Interviewer: The target is a YlxR domain-containing protein, with this sequence: MIDCNPTIVRFCVACRQLINRCRLLRVTRDYEYGIVIEKGVGRSAYICSHHVCIIEAYHKKRLQRALHCQVADTTYAALEQRLQCNGCRR

The starting nanobody, numbered sequentially along its chain, is: QVQLQESGGGLVEAGGSLRLSCLGSGLIFSIYDMGWFRQAPGKEREFVASISRSGGSTNYADSVKGRFTISRDNAKNTVYLQMSSLKPEDTAVYYCAGLQDGLRPVWGQGTQVTVSS

Co-folded model of the target and the binder:
């Protein structure tokens, strides 16, 4: 990600390491819209923008545990779609 | 990064058979319905076959019913297309796709199938 601020780090729920925020995806339990990605207001969890961490989170229910709610398969598919944005600059 | 990779294409004589494979190594394969699509030169990409994520339901284009069989093996992250009684009009690039409601398909890179008369 080209707008990376190297001083901003967050904990990845899958690999459980501090990672630059620009390399993470934020998943939020929004009271109005449910589970949303990179938007919304409420309880949030961060996960590396990488297929290894997304697959791990799926199998170990890392997002469900962090957000204290069910997380649909479509949310995991939507996370994977964001990995396909190669070369996105804006 | 490649999430779906097709293989098994090639040149085959009319009446022959081919088996296509699609490996889904860069995604959670079991959460997608899987499909095969094809695109002949100068034509739009068209649906060929699909299989539900459990493998319990299949659907086929009328032009391939009785000749093509789709199957999947979730333990191997792979979907297959068994093609039999091939015709020159089956000549196309065949694409594997991962399908989820409300999301754009995840596409493979395609594999060429050429059926000679």
């Amino acid at each position: 990600m080209i707008d990376c601020n190297p001083t901003i780090v967050r904990f990845c729920v899958a690999c459980r390491q501090l990672i630059n925020r620009c390399r993470l995806l934020r998943v939020t339990r929004d009271y109005e819209y449910g589970i949303v990605i990179e938007k919304g207001v409420g309880r949030s969890a961060y996960i590396c923008s990488h297929h290894v961490c997304i697959i791990e989170a799926y199998h170990k229910k890392r997002l469900q545990r962090a957000l204290h709610c069910q997380v649909a398969d479509t949310t995991y598919a939507a996370l994977e779609q964001r990995l396909q944005c190669n070369g996105c600059r804006r | 990064q490649v999430q779906l990779q097709e293989s098994g294409g090639g040149l085959v004589e009319a009446g022959g058979s081919l088996r296509l494979s699609c490996l889904g190594s860069g995604l959670i394969f079991s959460i997608y319905d899987m499909g095969w699509f094809r695109q002949a030169p100068g034509k739009e990409r068209e649906f060929v076959a699909s299989i539900s994520r459990s493998g319990g339901s299949t659907n086929y284009a009328d032009s391939v019913k009785g000749r093509f069989t789709i199957s999947r093996d979730n333990a191997k992250n792979t979907v297959y297309l068994q093609m039999s009684s091939l015709k020159p009009e089956d000549t196309a690039v065949y694409y594997c796709a991962g399908l989820q409601d409300g999301l754009r398909p995840v596409w493979g890179q395609g594999t060429q199938v050429t059926v000679s008369s």

Designer: All structures and binding outcomes here are computed predictions, and none has been tested experimentally.

Interviewer: What's the predicted verdict on the first trial, with glutamate in place of the binder's Gly26 and valine in place of Ile28?

Designer: Unfavorable: much weaker predicted binding, so the starting design remains the baseline. Both positions lie in the CDR1 loop. Gly26 only grazes the target's His51, but Ile28 rests against its Ile55, Tyr58, Tyr76 and Glu80, with a backbone hydrogen bond to Glu80. The variant has no reliable bound pose. Valine may underfill that largely hydrophobic patch, or the loop may need glycine's flexibility.

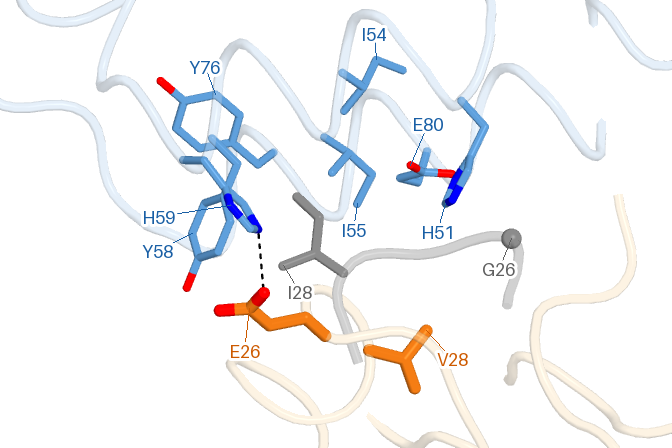
Glutamate at 26 and valine at 28 near the target's His51, Ile55, Tyr58, Tyr76 and Glu80, with old side chains gray, new ones orange and target residues blue. The close-ups each come from a single predicted structure, whose polar contacts are dashed; only those that persist from model to model count as bonds in the text.

Interviewer: Characterise the modelled outcome of tyrosine in place of Ile31, with asparagine in place of Asp101.

Designer: Severely impaired binding is predicted. Ile31, in CDR1, sits against the target's Tyr58, Asp73, Tyr76 and Ala77, while Asp101, in the CDR3 loop, just brushes its Thr74. The variant cannot be placed with confidence. A bulky ring could crowd the isoleucine's site, though the lost charge at 101 may also matter.

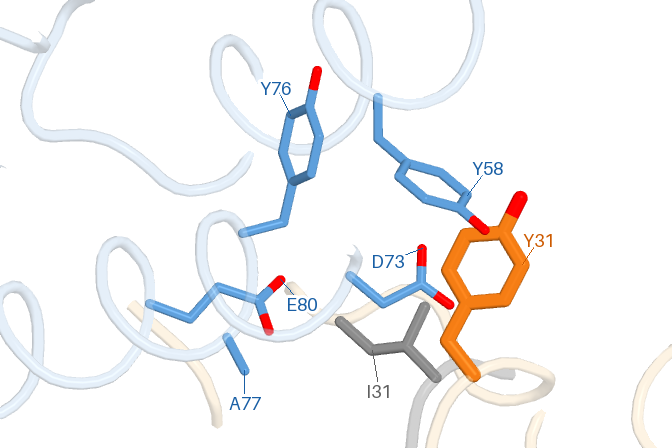
Tyrosine at 31, overlaid on the baseline pose, by the target's Tyr58, Asp73, Tyr76 and Ala77.

Interviewer: Judge lysine in place of Tyr32: does predicted binding drop?

Designer: Yes, it drops sharply. This CDR1 tyrosine covers the target's Ala77 and hydrogen-bonds to its Glu80. Lysine could in principle pair with that glutamate, yet no convincing pose emerges. I infer that a flexible, charged chain cannot replace a ring that offers both a flat packing surface and a well-placed hydroxyl.

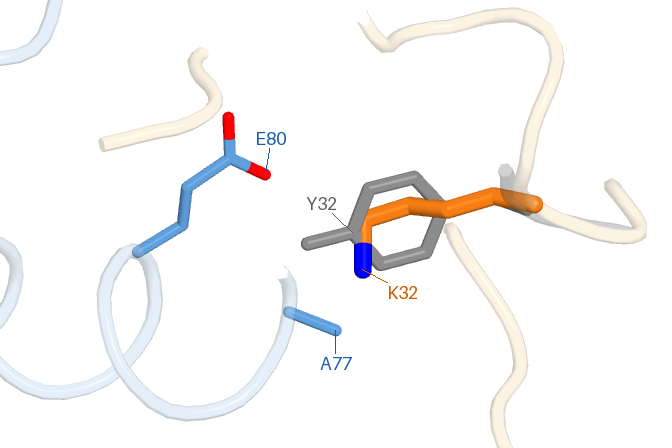
Lysine at 32, overlaid on the baseline pose, by the target's Ala77 and Glu80.

Interviewer: Could glutamine in place of Arg104, with asparagine in place of Val106, give a tighter predicted hold?

Designer: Yes, a tighter hold in the model, and this pair enters the baseline. Both are in CDR3. Position 104 keeps its hydrogen bond to the target's Gln81, which uses the binder's backbone. Where valine only skims the target's Gln81 and Gln84, Asn106 hydrogen-bonds to the first and leans on the second.

The binder's framework residues Gln1 and Gln3 also gain hydrogen bonds to the target backbone, at His51 and Glu80 respectively, while its Leu103 loses contact with Gln81. Amides plausibly suit this glutamine-rich surface, since they both donate and accept hydrogen bonds, but neither substitution can take the credit alone.

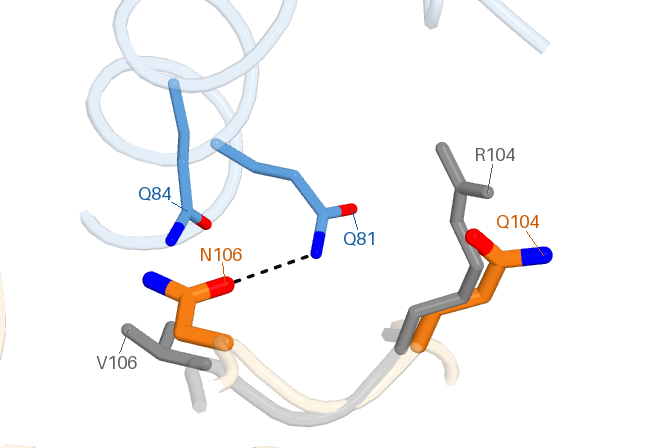
Glutamine at 104 and asparagine at 106 with the target's Gln81 and Gln84.

Interviewer: Explain briefly how leucine in place of Pro105, with isoleucine in place of Asn106, changes predicted binding.

Designer: It erodes predicted binding badly, leaving no dependable pose. Pro105 hardly meets the target's Gln81, but its rigid ring may shape CDR3. Isoleucine, meanwhile, cannot make the side-chain hydrogen bond that Asn106 offers to Gln81. Either loss could be responsible.

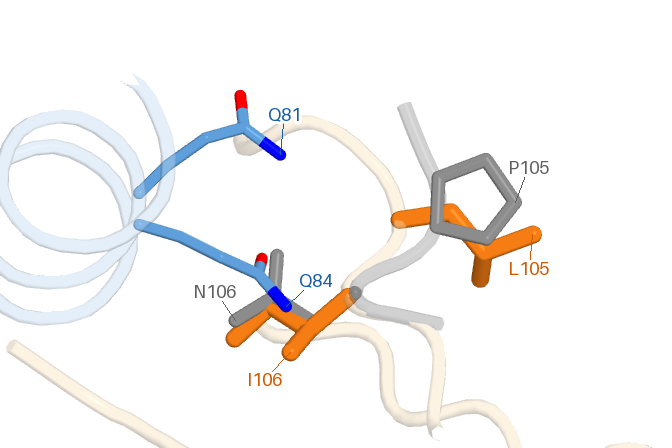
Leucine at 105 and isoleucine at 106, overlaid on the baseline pose, near the target's Gln81 and Gln84.

Interviewer: So if I introduce tyrosine in place of Leu27 and phenylalanine in place of Gln100, does modelled binding go down?

Designer: Yes, it falls a long way. In CDR1, position 27 only grazes the target's Ile55 and Glu80, before and after. In CDR3, Phe100 keeps the glutamine's contacts with the target's Thr74 and Ala77 and adds Asp73. But the pose shifts: the binder's Gln1 and Gln3 lose their hydrogen bonds to the target backbone, and Gln3 no longer rests on Gln84. Those losses may outweigh the local gain.

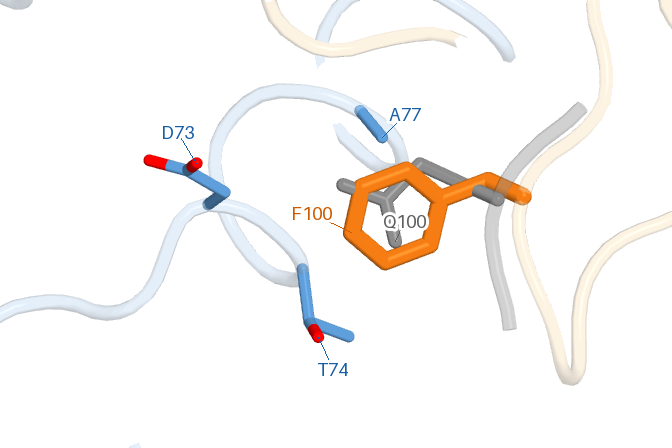
Phenylalanine at 100 with the target's Asp73, Thr74 and Ala77.

Interviewer: What's the computed verdict on lysine in place of Ile31?

Designer: Unfavorable: far weaker predicted binding, with no trustworthy pose. The target's Asp73 might seem to invite a positive charge, but the isoleucine also touches its Tyr58, Tyr76 and Ala77. That mostly nonpolar setting probably favors a compact hydrocarbon side chain.

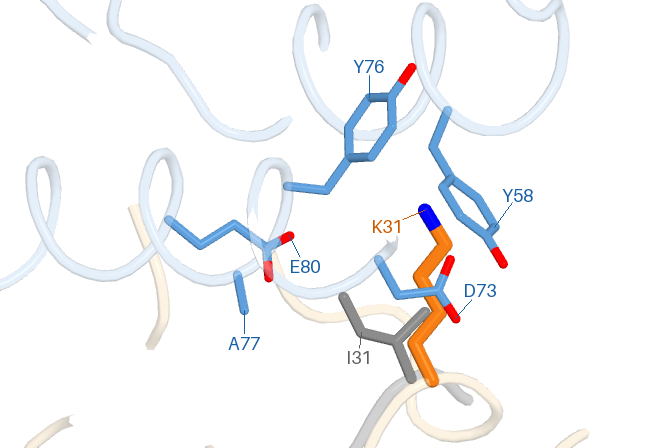
Lysine at 31, overlaid on the baseline pose, among the target's Tyr58, Asp73, Tyr76 and Ala77.

Interviewer: Characterise the predicted outcome of leucine in place of Ile31, with arginine in place of Gln104.

Designer: Heavily impaired binding in the prediction, and the pose is uncertain. Leucine keeps the hydrophobic character at 31 but presents a different shape to the target's Tyr58 and Tyr76. Arginine restores the starting residue, which makes the same backbone bond to the target's Gln81 in the starting design. That makes me suspect the leucine, though this trial can't separate them.

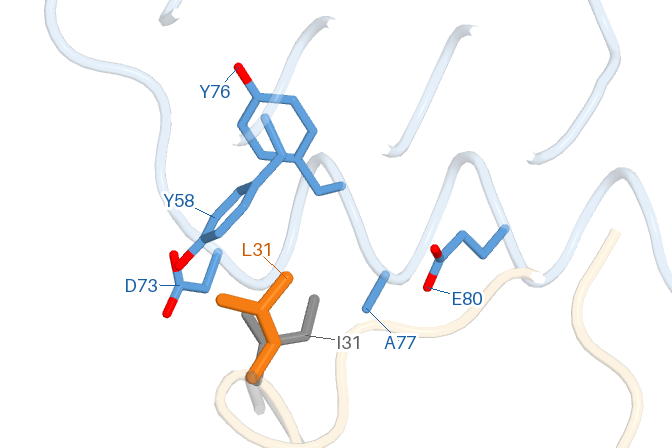
Leucine at 31, overlaid on the baseline pose, among the target's Tyr58, Asp73, Tyr76 and Ala77.

Interviewer: Judge lysine in place of Gln104, with proline in place of Asn106: does modelled binding drop?

Designer: Yes, steeply, and no credible pose remains. In the baseline, both positions hydrogen-bond to the target's Gln81, and Asn106 also lies against its Gln84. Proline removes the amide side chain and constrains the backbone, while lysine brings back a positive charge. Either might unsettle this end of CDR3.

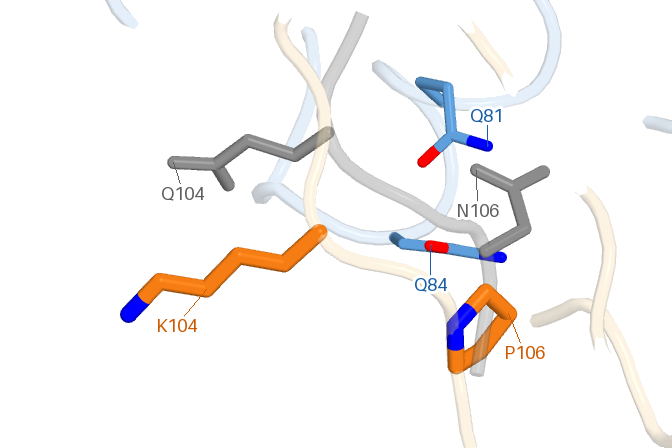
Lysine at 104 and proline at 106 near the target's Gln81 and Gln84.

Interviewer: Could phenylalanine in place of Gln100, on its own, tighten the predicted hold?

Designer: Yes, the predicted hold is tighter, and Phe100 joins Gln104 and Asn106 in the baseline. The glutamine meets the target's Thr74 and Ala77, and the ring extends that contact to Asp73. A broad, flat side chain seems to cover this stretch of helix better. The result also points to Tyr27 as the problem in the earlier pairing, despite its slight contact with the target.

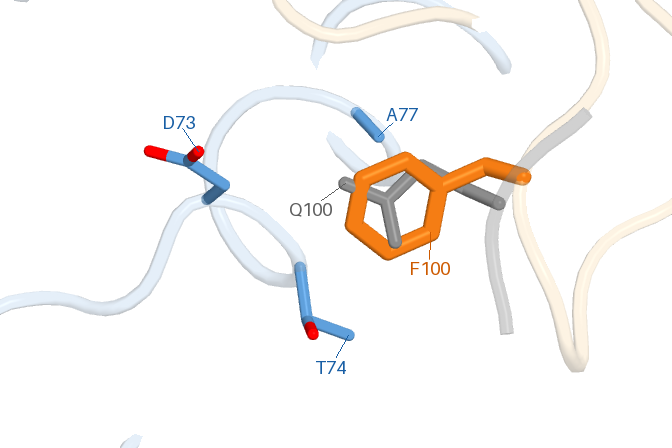
Phenylalanine at 100 beside the target's Asp73, Thr74 and Ala77.

Interviewer: Explain how arginine in place of Ile31 changes computed binding.

Designer: It greatly erodes predicted binding. In this baseline, Ile31 touches the target's Tyr58, Asp73 and Ala77, and with arginine the model finds no secure placement. As with lysine, a possible salt bridge to Asp73 apparently cannot make up for the isoleucine's fit.

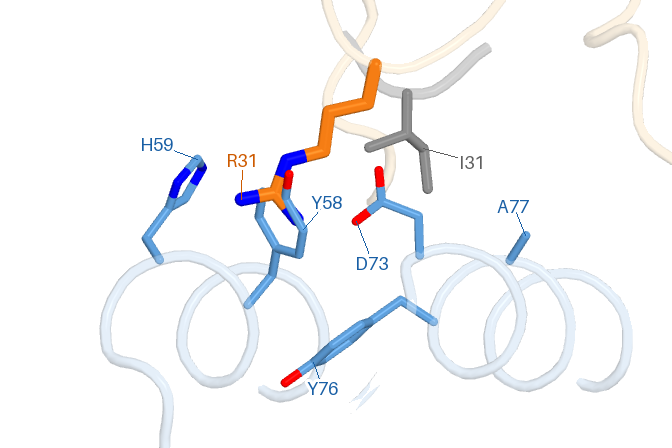
Arginine at 31, overlaid on the baseline pose, near the target's Tyr58, Asp73, Tyr76 and Ala77.

Interviewer: So if I put leucine in place of Phe100, does predicted binding go down?

Designer: Yes, it drops, so the phenylalanine stays. Leucine keeps contact with the target's Thr74 but loses Asp73 and Ala77. The binder's Leu103 regains contact with the target's Gln81, evidently without making up the difference. Hydrophobicity alone seems insufficient at 100, and the ring's reach is the likely advantage.

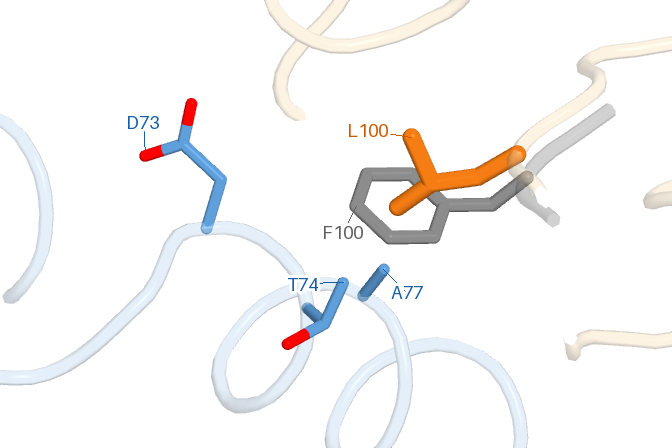
Leucine at 100 near the target's Asp73, Thr74 and Ala77.

Interviewer: What's the modelled verdict on phenylalanine in place of Ile31?

Designer: Unfavorable: much weaker predicted binding, without a reliable pose. Phenylalanine is nonpolar, like isoleucine, but may be too broad for the space by the target's Tyr58, Asp73 and Ala77. That would fit the earlier result with tyrosine.

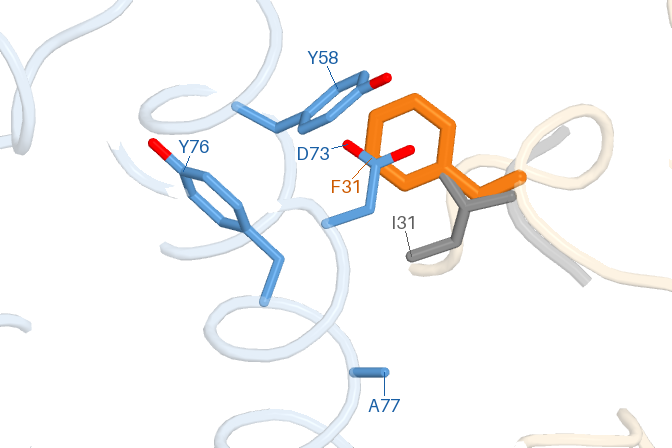
Phenylalanine at 31, overlaid on the baseline pose, by the target's Tyr58, Asp73, Tyr76 and Ala77.

Interviewer: Characterise the computed outcome of histidine in place of both Leu103 and Gln104.

Designer: Strongly impaired binding is expected, with no well-defined pose. In the baseline's CDR3, Leu103 rests on the target's Ala77, and the backbone of Gln104 bonds to its Gln81. A polar ring may be a poorer partner for alanine's methyl group, or the two rings may distort the loop.

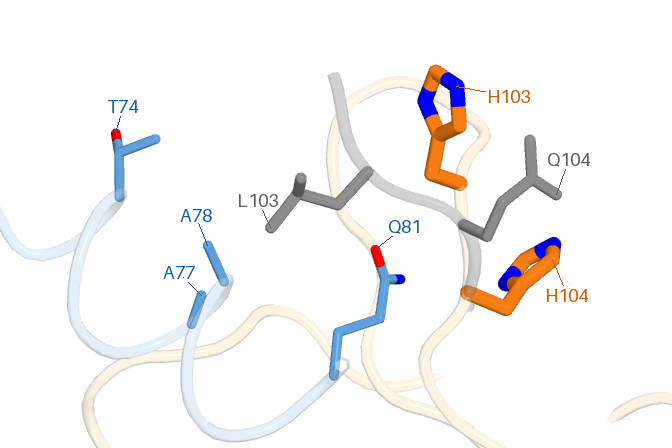
Histidines at 103 and 104, overlaid on the baseline pose, near the target's Thr74, Ala77, Ala78 and Gln81.

Interviewer: Judge leucine in place of Ile31, this time alone: does predicted binding drop?

Designer: Yes, it drops heavily, and again the binder cannot be confidently positioned. Leucine has the same atoms as isoleucine but branches one carbon farther from the backbone. So shape appears to matter, either for meeting the target's Tyr58, Asp73 and Ala77 or for holding CDR1 in form.

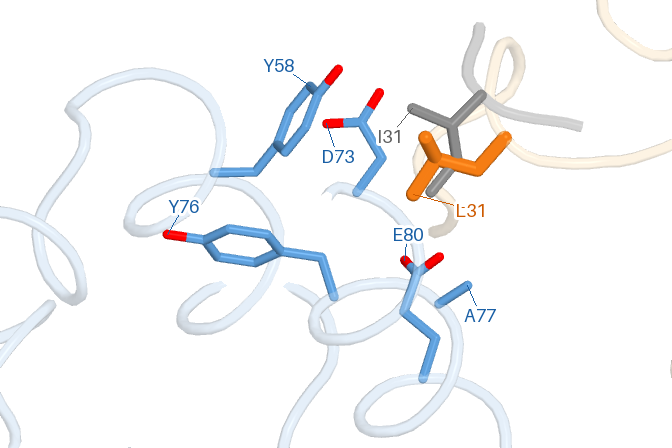
Leucine at 31 with the target's Tyr58, Asp73, Tyr76 and Ala77.

Interviewer: Could leucine in place of Asn106 give a tighter predicted hold?

Designer: No, a much looser one in the model. In this baseline Asn106 rests on the target's Gln84, with no hydrogen bond to Gln81. Leucine touches both, and the binder's Val2 gains contact with the target's Leu83. However, the binder's Gln1 loses its hydrogen bond to the backbone of the target's Ser49, and Gln3 loses its bonds to the Glu80 backbone and Gln84. The added packing seems to come at the expense of those polar anchors.

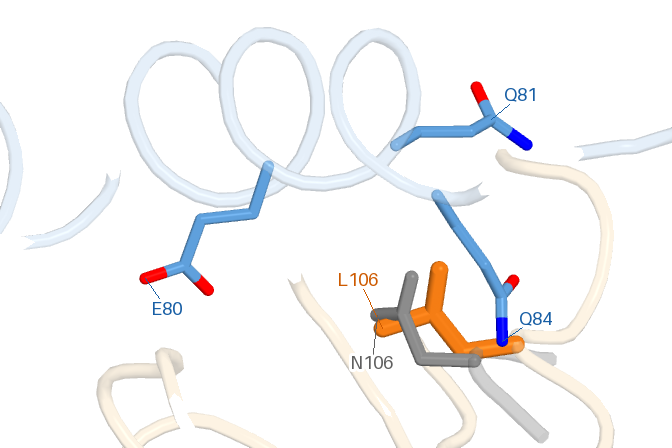
Leucine at 106 beside the target's Glu80, Gln81 and Gln84.

Interviewer: Which design comes out best overall?

Designer: The one carrying Phe100, Gln104 and Asn106. It has a confidently modelled interface and is predicted to bind far better than the start.

Its sequence is: QVQLQESGGGLVEAGGSLRLSCLGSGLIFSIYDMGWFRQAPGKEREFVASISRSGGSTNYADSVKGRFTISRDNAKNTVYLQMSSLKPEDTAVYYCAGLFDGLQPNWGQGTQVTVSS

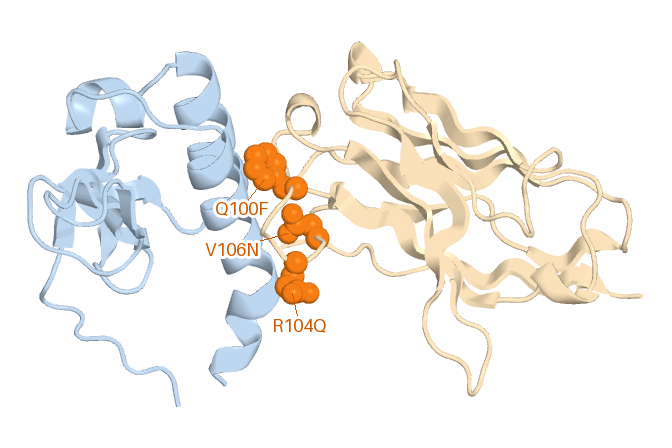
The final complex, with the target pale blue, the binder pale orange and side chains that differ from the start as orange spheres.

Interviewer: What does this target want from a binder?

Designer: The predictions favor a closely fitting CDR1 on its helical face. That means the binder's Ile28 against the target's Ile55, Tyr58, Tyr76 and Glu80, Ile31 against Tyr58, Asp73 and Ala77, and Tyr32 on Ala77 with a hydrogen bond to Glu80. In CDR3, they favor an aromatic ring at 100 across the target's Asp73, Thr74 and Ala77, with Leu103 retained beside Ala77. Toward the target's Gln81 and Gln84 they favor neutral amides at 104 and 106, a gain seen only as a pair. The binder's Gln1 and Gln3 add hydrogen bonds to the target's Ser49, His51, Glu80 and Gln84.

They argue against charged, aromatic or even differently branched replacements for Ile31, and against lysine at 32, tyrosine at 27 and leucine at 100 or 106. Extra packing is best avoided when it costs the framework its hydrogen bonds to the target.